Biochemist: The target is a DUF2188 domain-containing protein from Mycobacterium.

Target sequence: MEGAMSDSKVKFTVTVHDVDLATWAKVEDVSEAEAAEEFAIVASERVADALHAQFDNITISTTREDGSLLFTERPGDFPD

Starting minibinder: MSRKDAERVLRMLDGVLERIERKLAEGDYETVRIVAQIHLDVARGILRRYPEMPPDLRERFERIVETLERTLRLVA

The two are predicted to dock like this:
């Protein structure tokens, strides 16, 4: 059984697999490496747009399947 | 969003604008419509979510929005 885990916190994770970077690269006329970075930014901004009003403490990270970081966005920045 | 993150997004968007200019010159208007709309939505969202961003960054995002809006009107 799960034991003494705190019930005051919940972790939510979404994973999208098999993103078609070849098509993205073709449409944008960039390399697949560049397409991955652009997709990470575009996708992160869409998630941020959906969640930002409801949550003060989100970090959105997009990684390759090998775990390497493509882009991360934290809320509440700019100025201070 | 940090300034570093915003500048990375702006560098991506600058590259997008350069490629859109090339596609316009080649007459590939369908690609321009798709790409310009995707990135217009990105820039608009950032301006909406971060109204307190530093003025220098806000102005750069606003200029990109204006360019993409104008581009979409030309290829509509």

All structures and binding effects here are computed predictions, not measurements.

What does K23M do in the binder's first helix?

Structural biologist: K23 forms a salt bridge with target D29, and replacing it is predicted to be harmless. Methionine only grazes target V27, E28 and D29, so the bridge seems dispensable. The starting design stays.

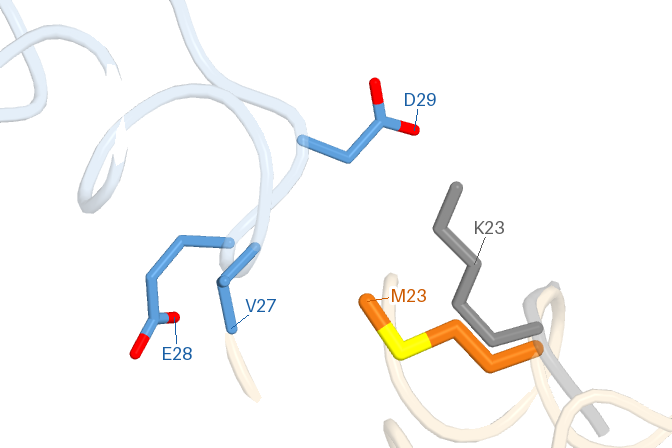
K23M near target V27, E28 and D29, with the old side chain gray, the new one orange and target residues blue. Only one of the repeated predictions is pictured each time, with dashes for its possible hydrogen bonds; the text goes by what most predictions agree on, which may be fewer bonds.

Biochemist: What about Y50I, in the loop after helix 2?

Structural biologist: Y50 hydrogen-bonds to target E73. Computed binding holds steady. Isoleucine rests against target F78 instead, perhaps making up for the lost bond with nonpolar contact.

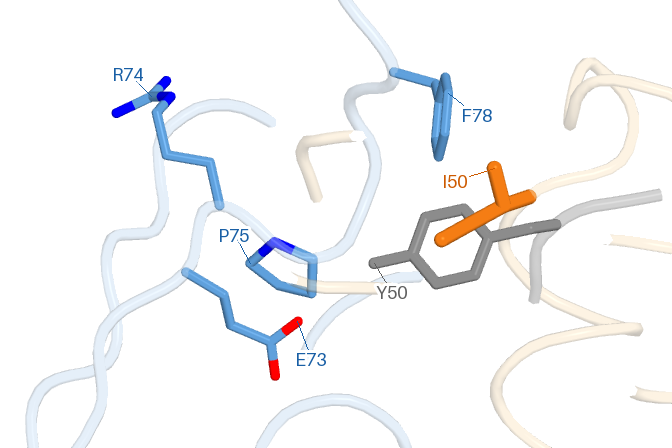
Y50I with target E73, R74, P75 and F78.

Biochemist: And R22L in helix 1?

Structural biologist: R22 also pairs with target D29. There is no predicted gain or loss. Leucine makes no lasting target contact, but binder K23 remains to balance that charge.

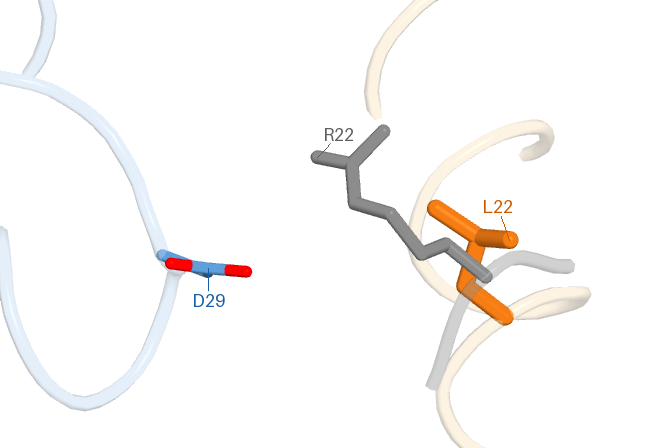
R22L beside target D29.

Biochemist: How does M12L fare in the same helix?

Structural biologist: M12 lies against target E38 and I41. This candidate is a predicted loss. Leucine keeps E38 but loses I41, possibly because its shorter, branched side chain cannot span both.

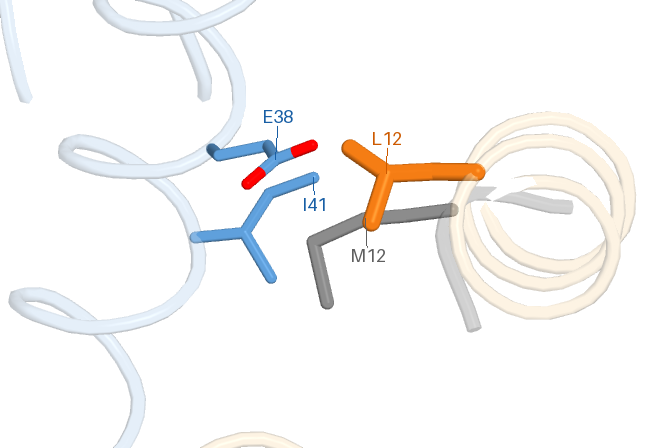
M12L with target E38 and I41.

Biochemist: What happens with H39K in helix 2?

Structural biologist: H39 touches target E28 and hydrogen-bonds to it. Computed binding is about the same. Lysine forms a salt bridge there and meets target V42, which binder I38 stops touching, so the trade looks even.

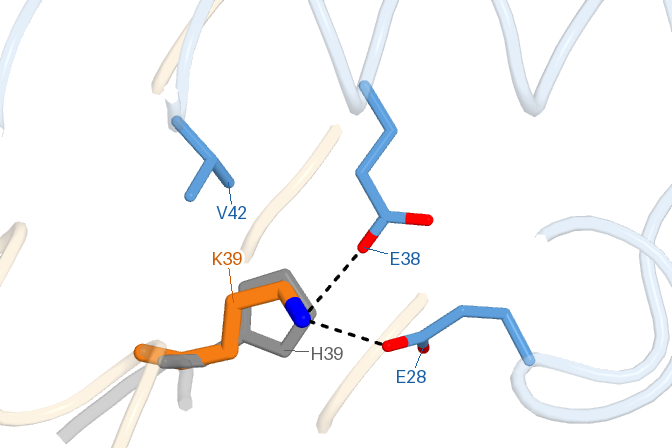
H39K among target E28, E38 and V42.

Biochemist: And R48M, further along that helix?

Structural biologist: R48 makes a salt bridge with target D49. The mutation is predicted to be harmless, although methionine finds no regular partner. That bridge apparently adds little in this design.

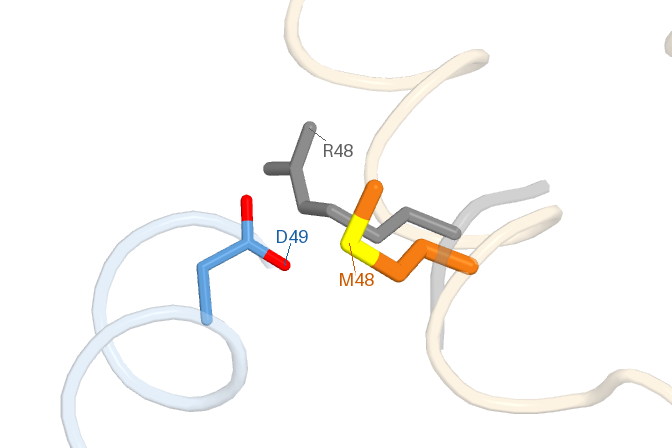
R48M beside target D49.

Biochemist: What does M1S do at the binder's N terminus?

Structural biologist: M1 contacts target E73 and F78, and its backbone hydrogen-bonds to that of target R74. Computed binding stays level. Serine lets go, but binder S2 picks up target F78 and the D77 backbone, which may compensate.

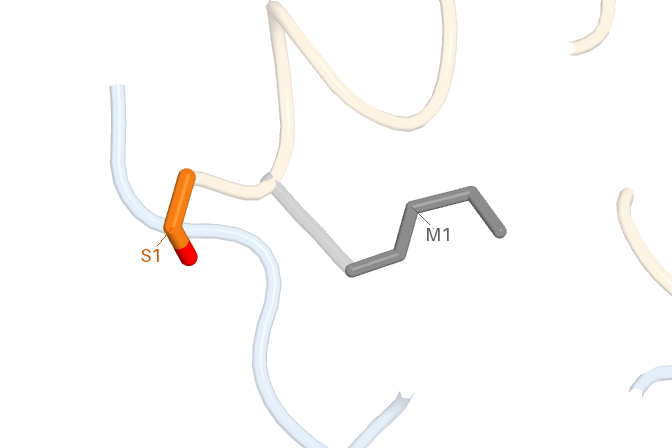
M1S, with the old binder laid onto the new pose and no target residue near enough to draw.

Biochemist: What about R49P, at the end of helix 2?

Structural biologist: R49 forms salt bridges with target E45, D49 and E73 and leans on A48, D49 and H52. Proline is predicted to destabilize the complex. It keeps target H52 and gains a backbone hydrogen bond with G76, but loses the bridges. That is a likely cause, though proline may also strain the helix.

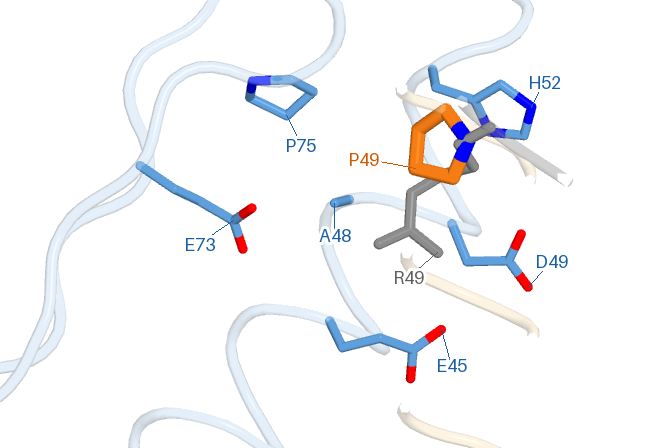
R49P with target E45, A48, D49, H52, E73 and P75.

Biochemist: And E52D in the following loop?

Structural biologist: E52 only brushes target F78. The change is predicted to be neutral. Aspartate has no persistent target contact, so little seems at stake.

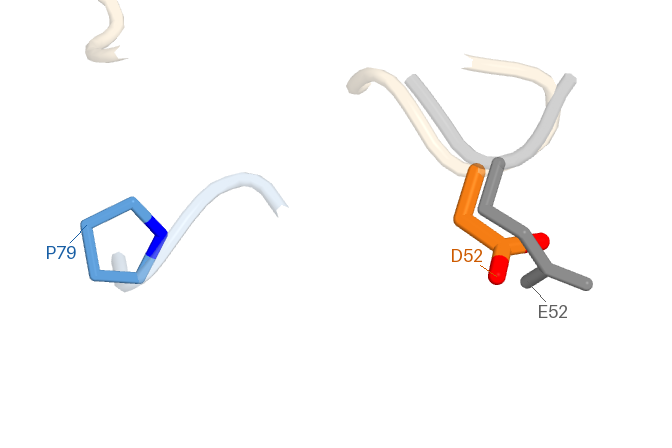
E52D near target P79.

Biochemist: How does M1V compare?

Structural biologist: It replaces the methionine touching target E73, R74 and F78, and is predicted to be harmless. Valine retains F78 and the R74 backbone bond. Together with serine, it suggests methionine is not required.

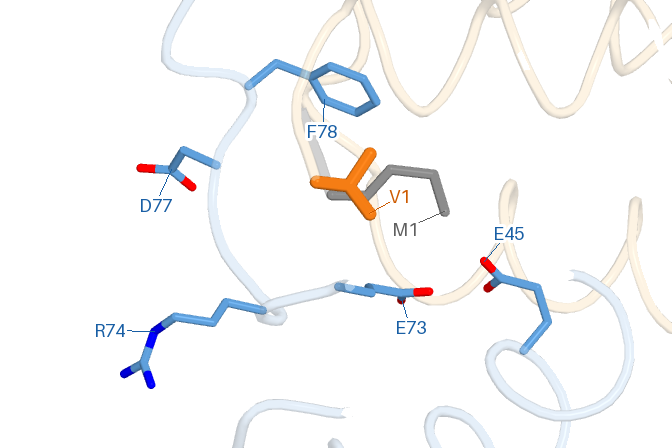
M1V with target E45, E73, R74, D77 and F78.

Biochemist: What does I38R do in helix 2?

Structural biologist: I38 sits against target V42. Computed binding goes up, making this candidate the best design so far. Arginine reaches target W24 and forms a salt bridge with E28. Its long, positively charged side chain probably suits this pairing of an aromatic ring and an acid.

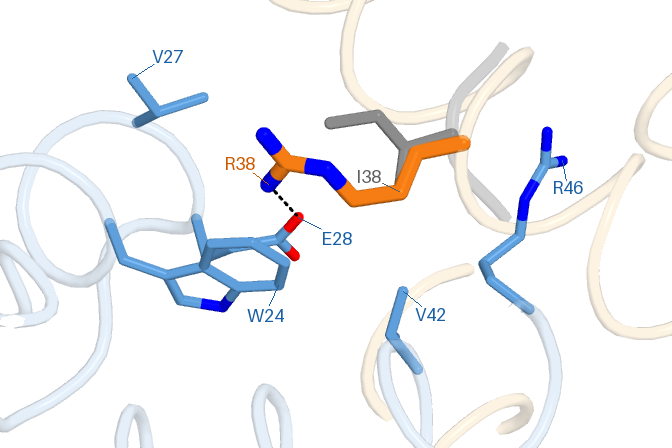
I38R among target W24, V27, E28, V42 and R46.

Biochemist: With I38R carried forward, what about the loop mutation E52N?

Structural biologist: Here E52 just skims target D77. Computed binding hardly moves. Asparagine touches D77 and hydrogen-bonds to it, but such a bond may merely replace one to water.

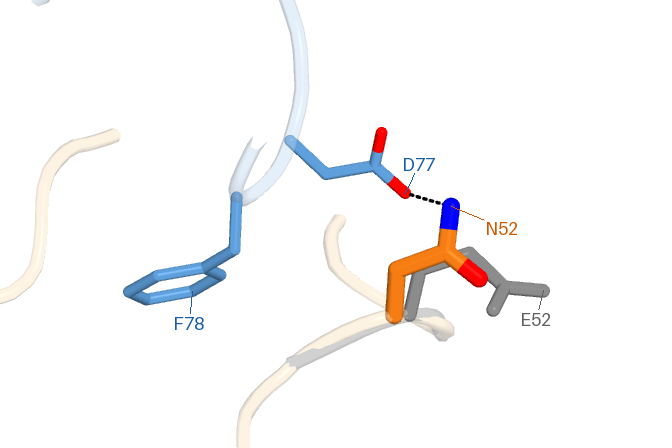
E52N beside target D77 and F78.

Biochemist: And L57I in helix 3?

Structural biologist: L57 nestles against target F78. The swap is predicted to be harmless. Isoleucine scarcely reaches the ring, which other binder residues may cover well enough.

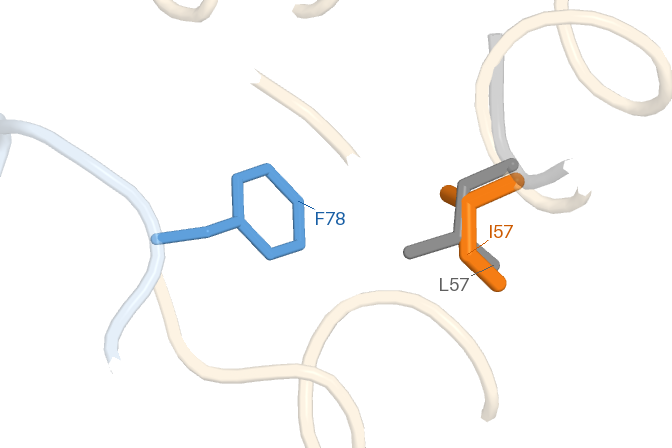
L57I beside target F78.

Biochemist: What happens with M12Q in helix 1?

Structural biologist: M12 still spans target E38 and I41. Neither a gain nor a loss is predicted. Glutamine keeps both contacts, with small shifts elsewhere. Given the leucine result, unbranched reach may matter more here than hydrophobicity.

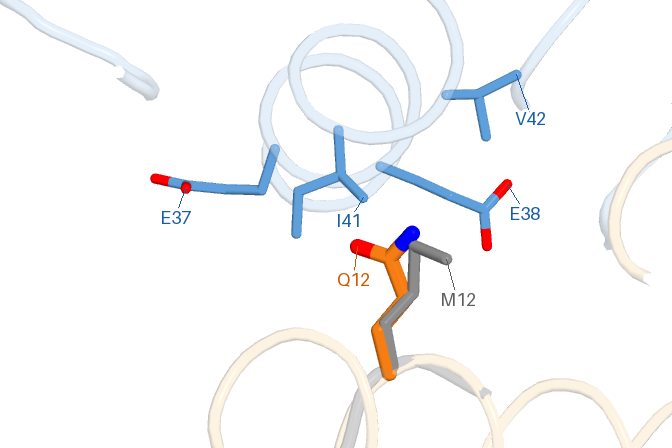
M12Q with target E37, E38, I41 and V42.

Biochemist: And R8Q, one helical turn earlier?

Structural biologist: R8 hydrogen-bonds to the backbone of target L70 and lies against F71, on a strand. The predicted gain is large, and R8Q/I38R becomes the best design so far. Glutamine preserves both contacts. Binder D5 now bonds to the target R74 backbone, binder V9 meets target F71, and binder E52 gains a backbone hydrogen bond with target D77. Meanwhile binder R49 loses its bonds to target E73 and the E45 backbone. The smaller, neutral side chain may let helix 1 settle better against the strand.

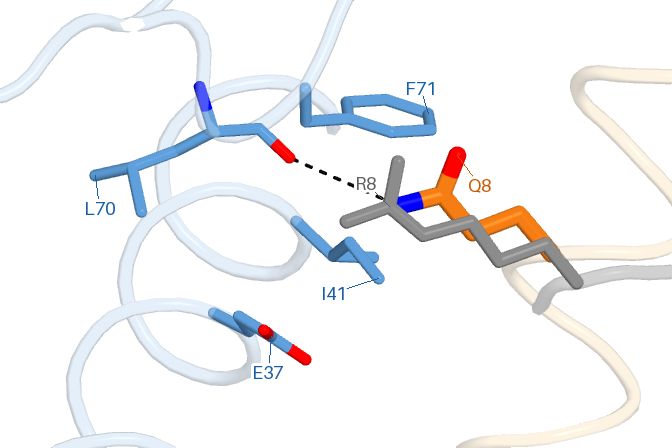
R8Q with target E37, I41, L70 and F71.

Biochemist: On that design, what does R48K do in helix 2?

Structural biologist: R48 still pairs with target D49. Computed binding goes down sharply. Lysine keeps the bridge, but binder R49 switches from target D49 to E73, and binder D5 loses its bond to the target R74 backbone. These shifts may contribute, though the contacts do not fully explain so large a loss when methionine was tolerated in the starting design.

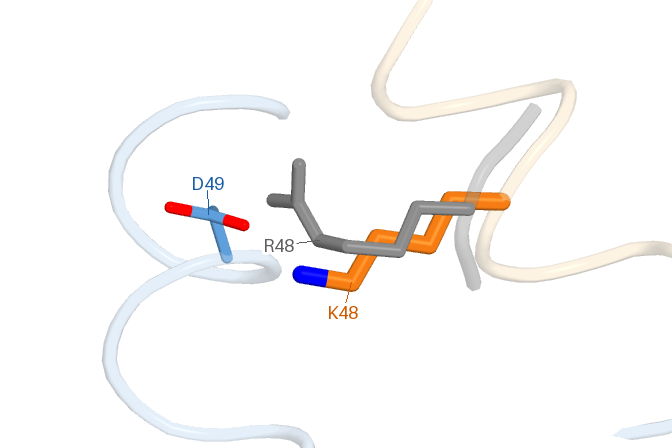
R48K beside target D49.

Biochemist: What about Y50F in the loop?

Structural biologist: Y50 now contacts target H52, D77 and F78 and hydrogen-bonds to E73. The mutation is predicted to be harmful. Phenylalanine touches E73 and F78 but loses the bond and the other contacts. The hydroxyl may position the ring in this design, although isoleucine did without it in the starting one.

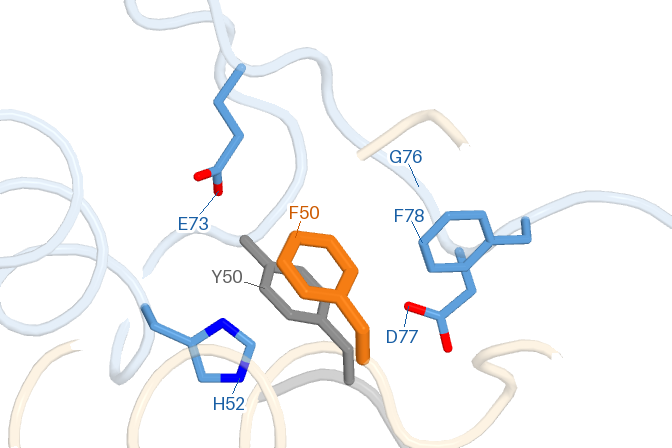
Y50F among target H52, E73, G76, D77 and F78.

Biochemist: And E52N, now alongside R8Q/I38R?

Structural biologist: E52 already touches target D77 and makes a backbone hydrogen bond with it. Computed binding is essentially unchanged. Asparagine keeps both and adds another hydrogen bond to D77, again with no evident benefit, so it is not kept.

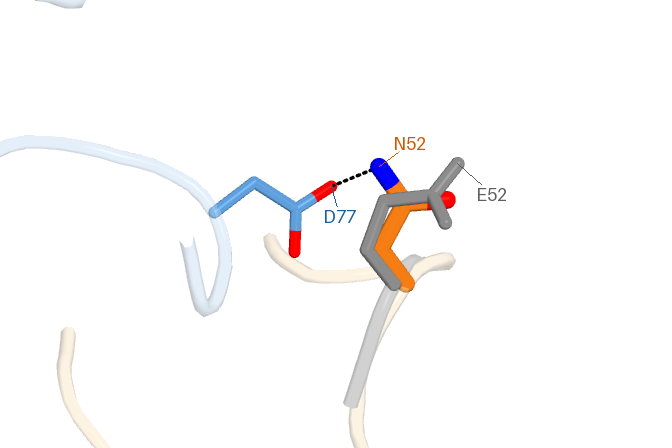
E52N beside target D77.

Biochemist: Which design is best overall?

Structural biologist: It is R8Q/I38R, a large predicted gain over the start, with a confidently modelled interface.

Final sequence: MSRKDAEQVLRMLDGVLERIERKLAEGDYETVRIVAQRHLDVARGILRRYPEMPPDLRERFERIVETLERTLRLVA

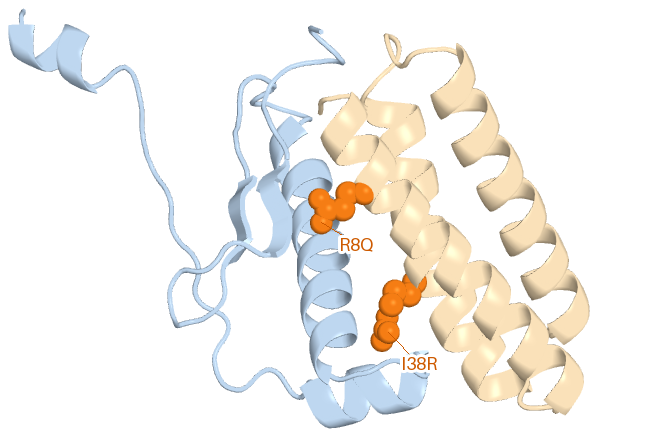
The final complex, with the target pale blue, the binder pale orange and the R8Q/I38R side chains as orange spheres.

Biochemist: What does this target want from a binder?

Structural biologist: The predictions favor glutamine at binder position 8, against target L70 and F71, and arginine at 38, reaching target W24 and E28. They also favor a long, unbranched side chain at binder position 12 to span target E38 and I41, and arginine at 49 facing target E45 and D49. In the final design, they prefer keeping binder R48 opposite target D49 and binder Y50 bonded to target E73, with nonpolar residues around target F78.

Binder positions 1, 22, 23, 39, 52 and 57 tolerate the individual mutations tried. The predictions argue against M12L and R49P and, with R8Q/I38R present, against R48K and Y50F, however conservative those two look.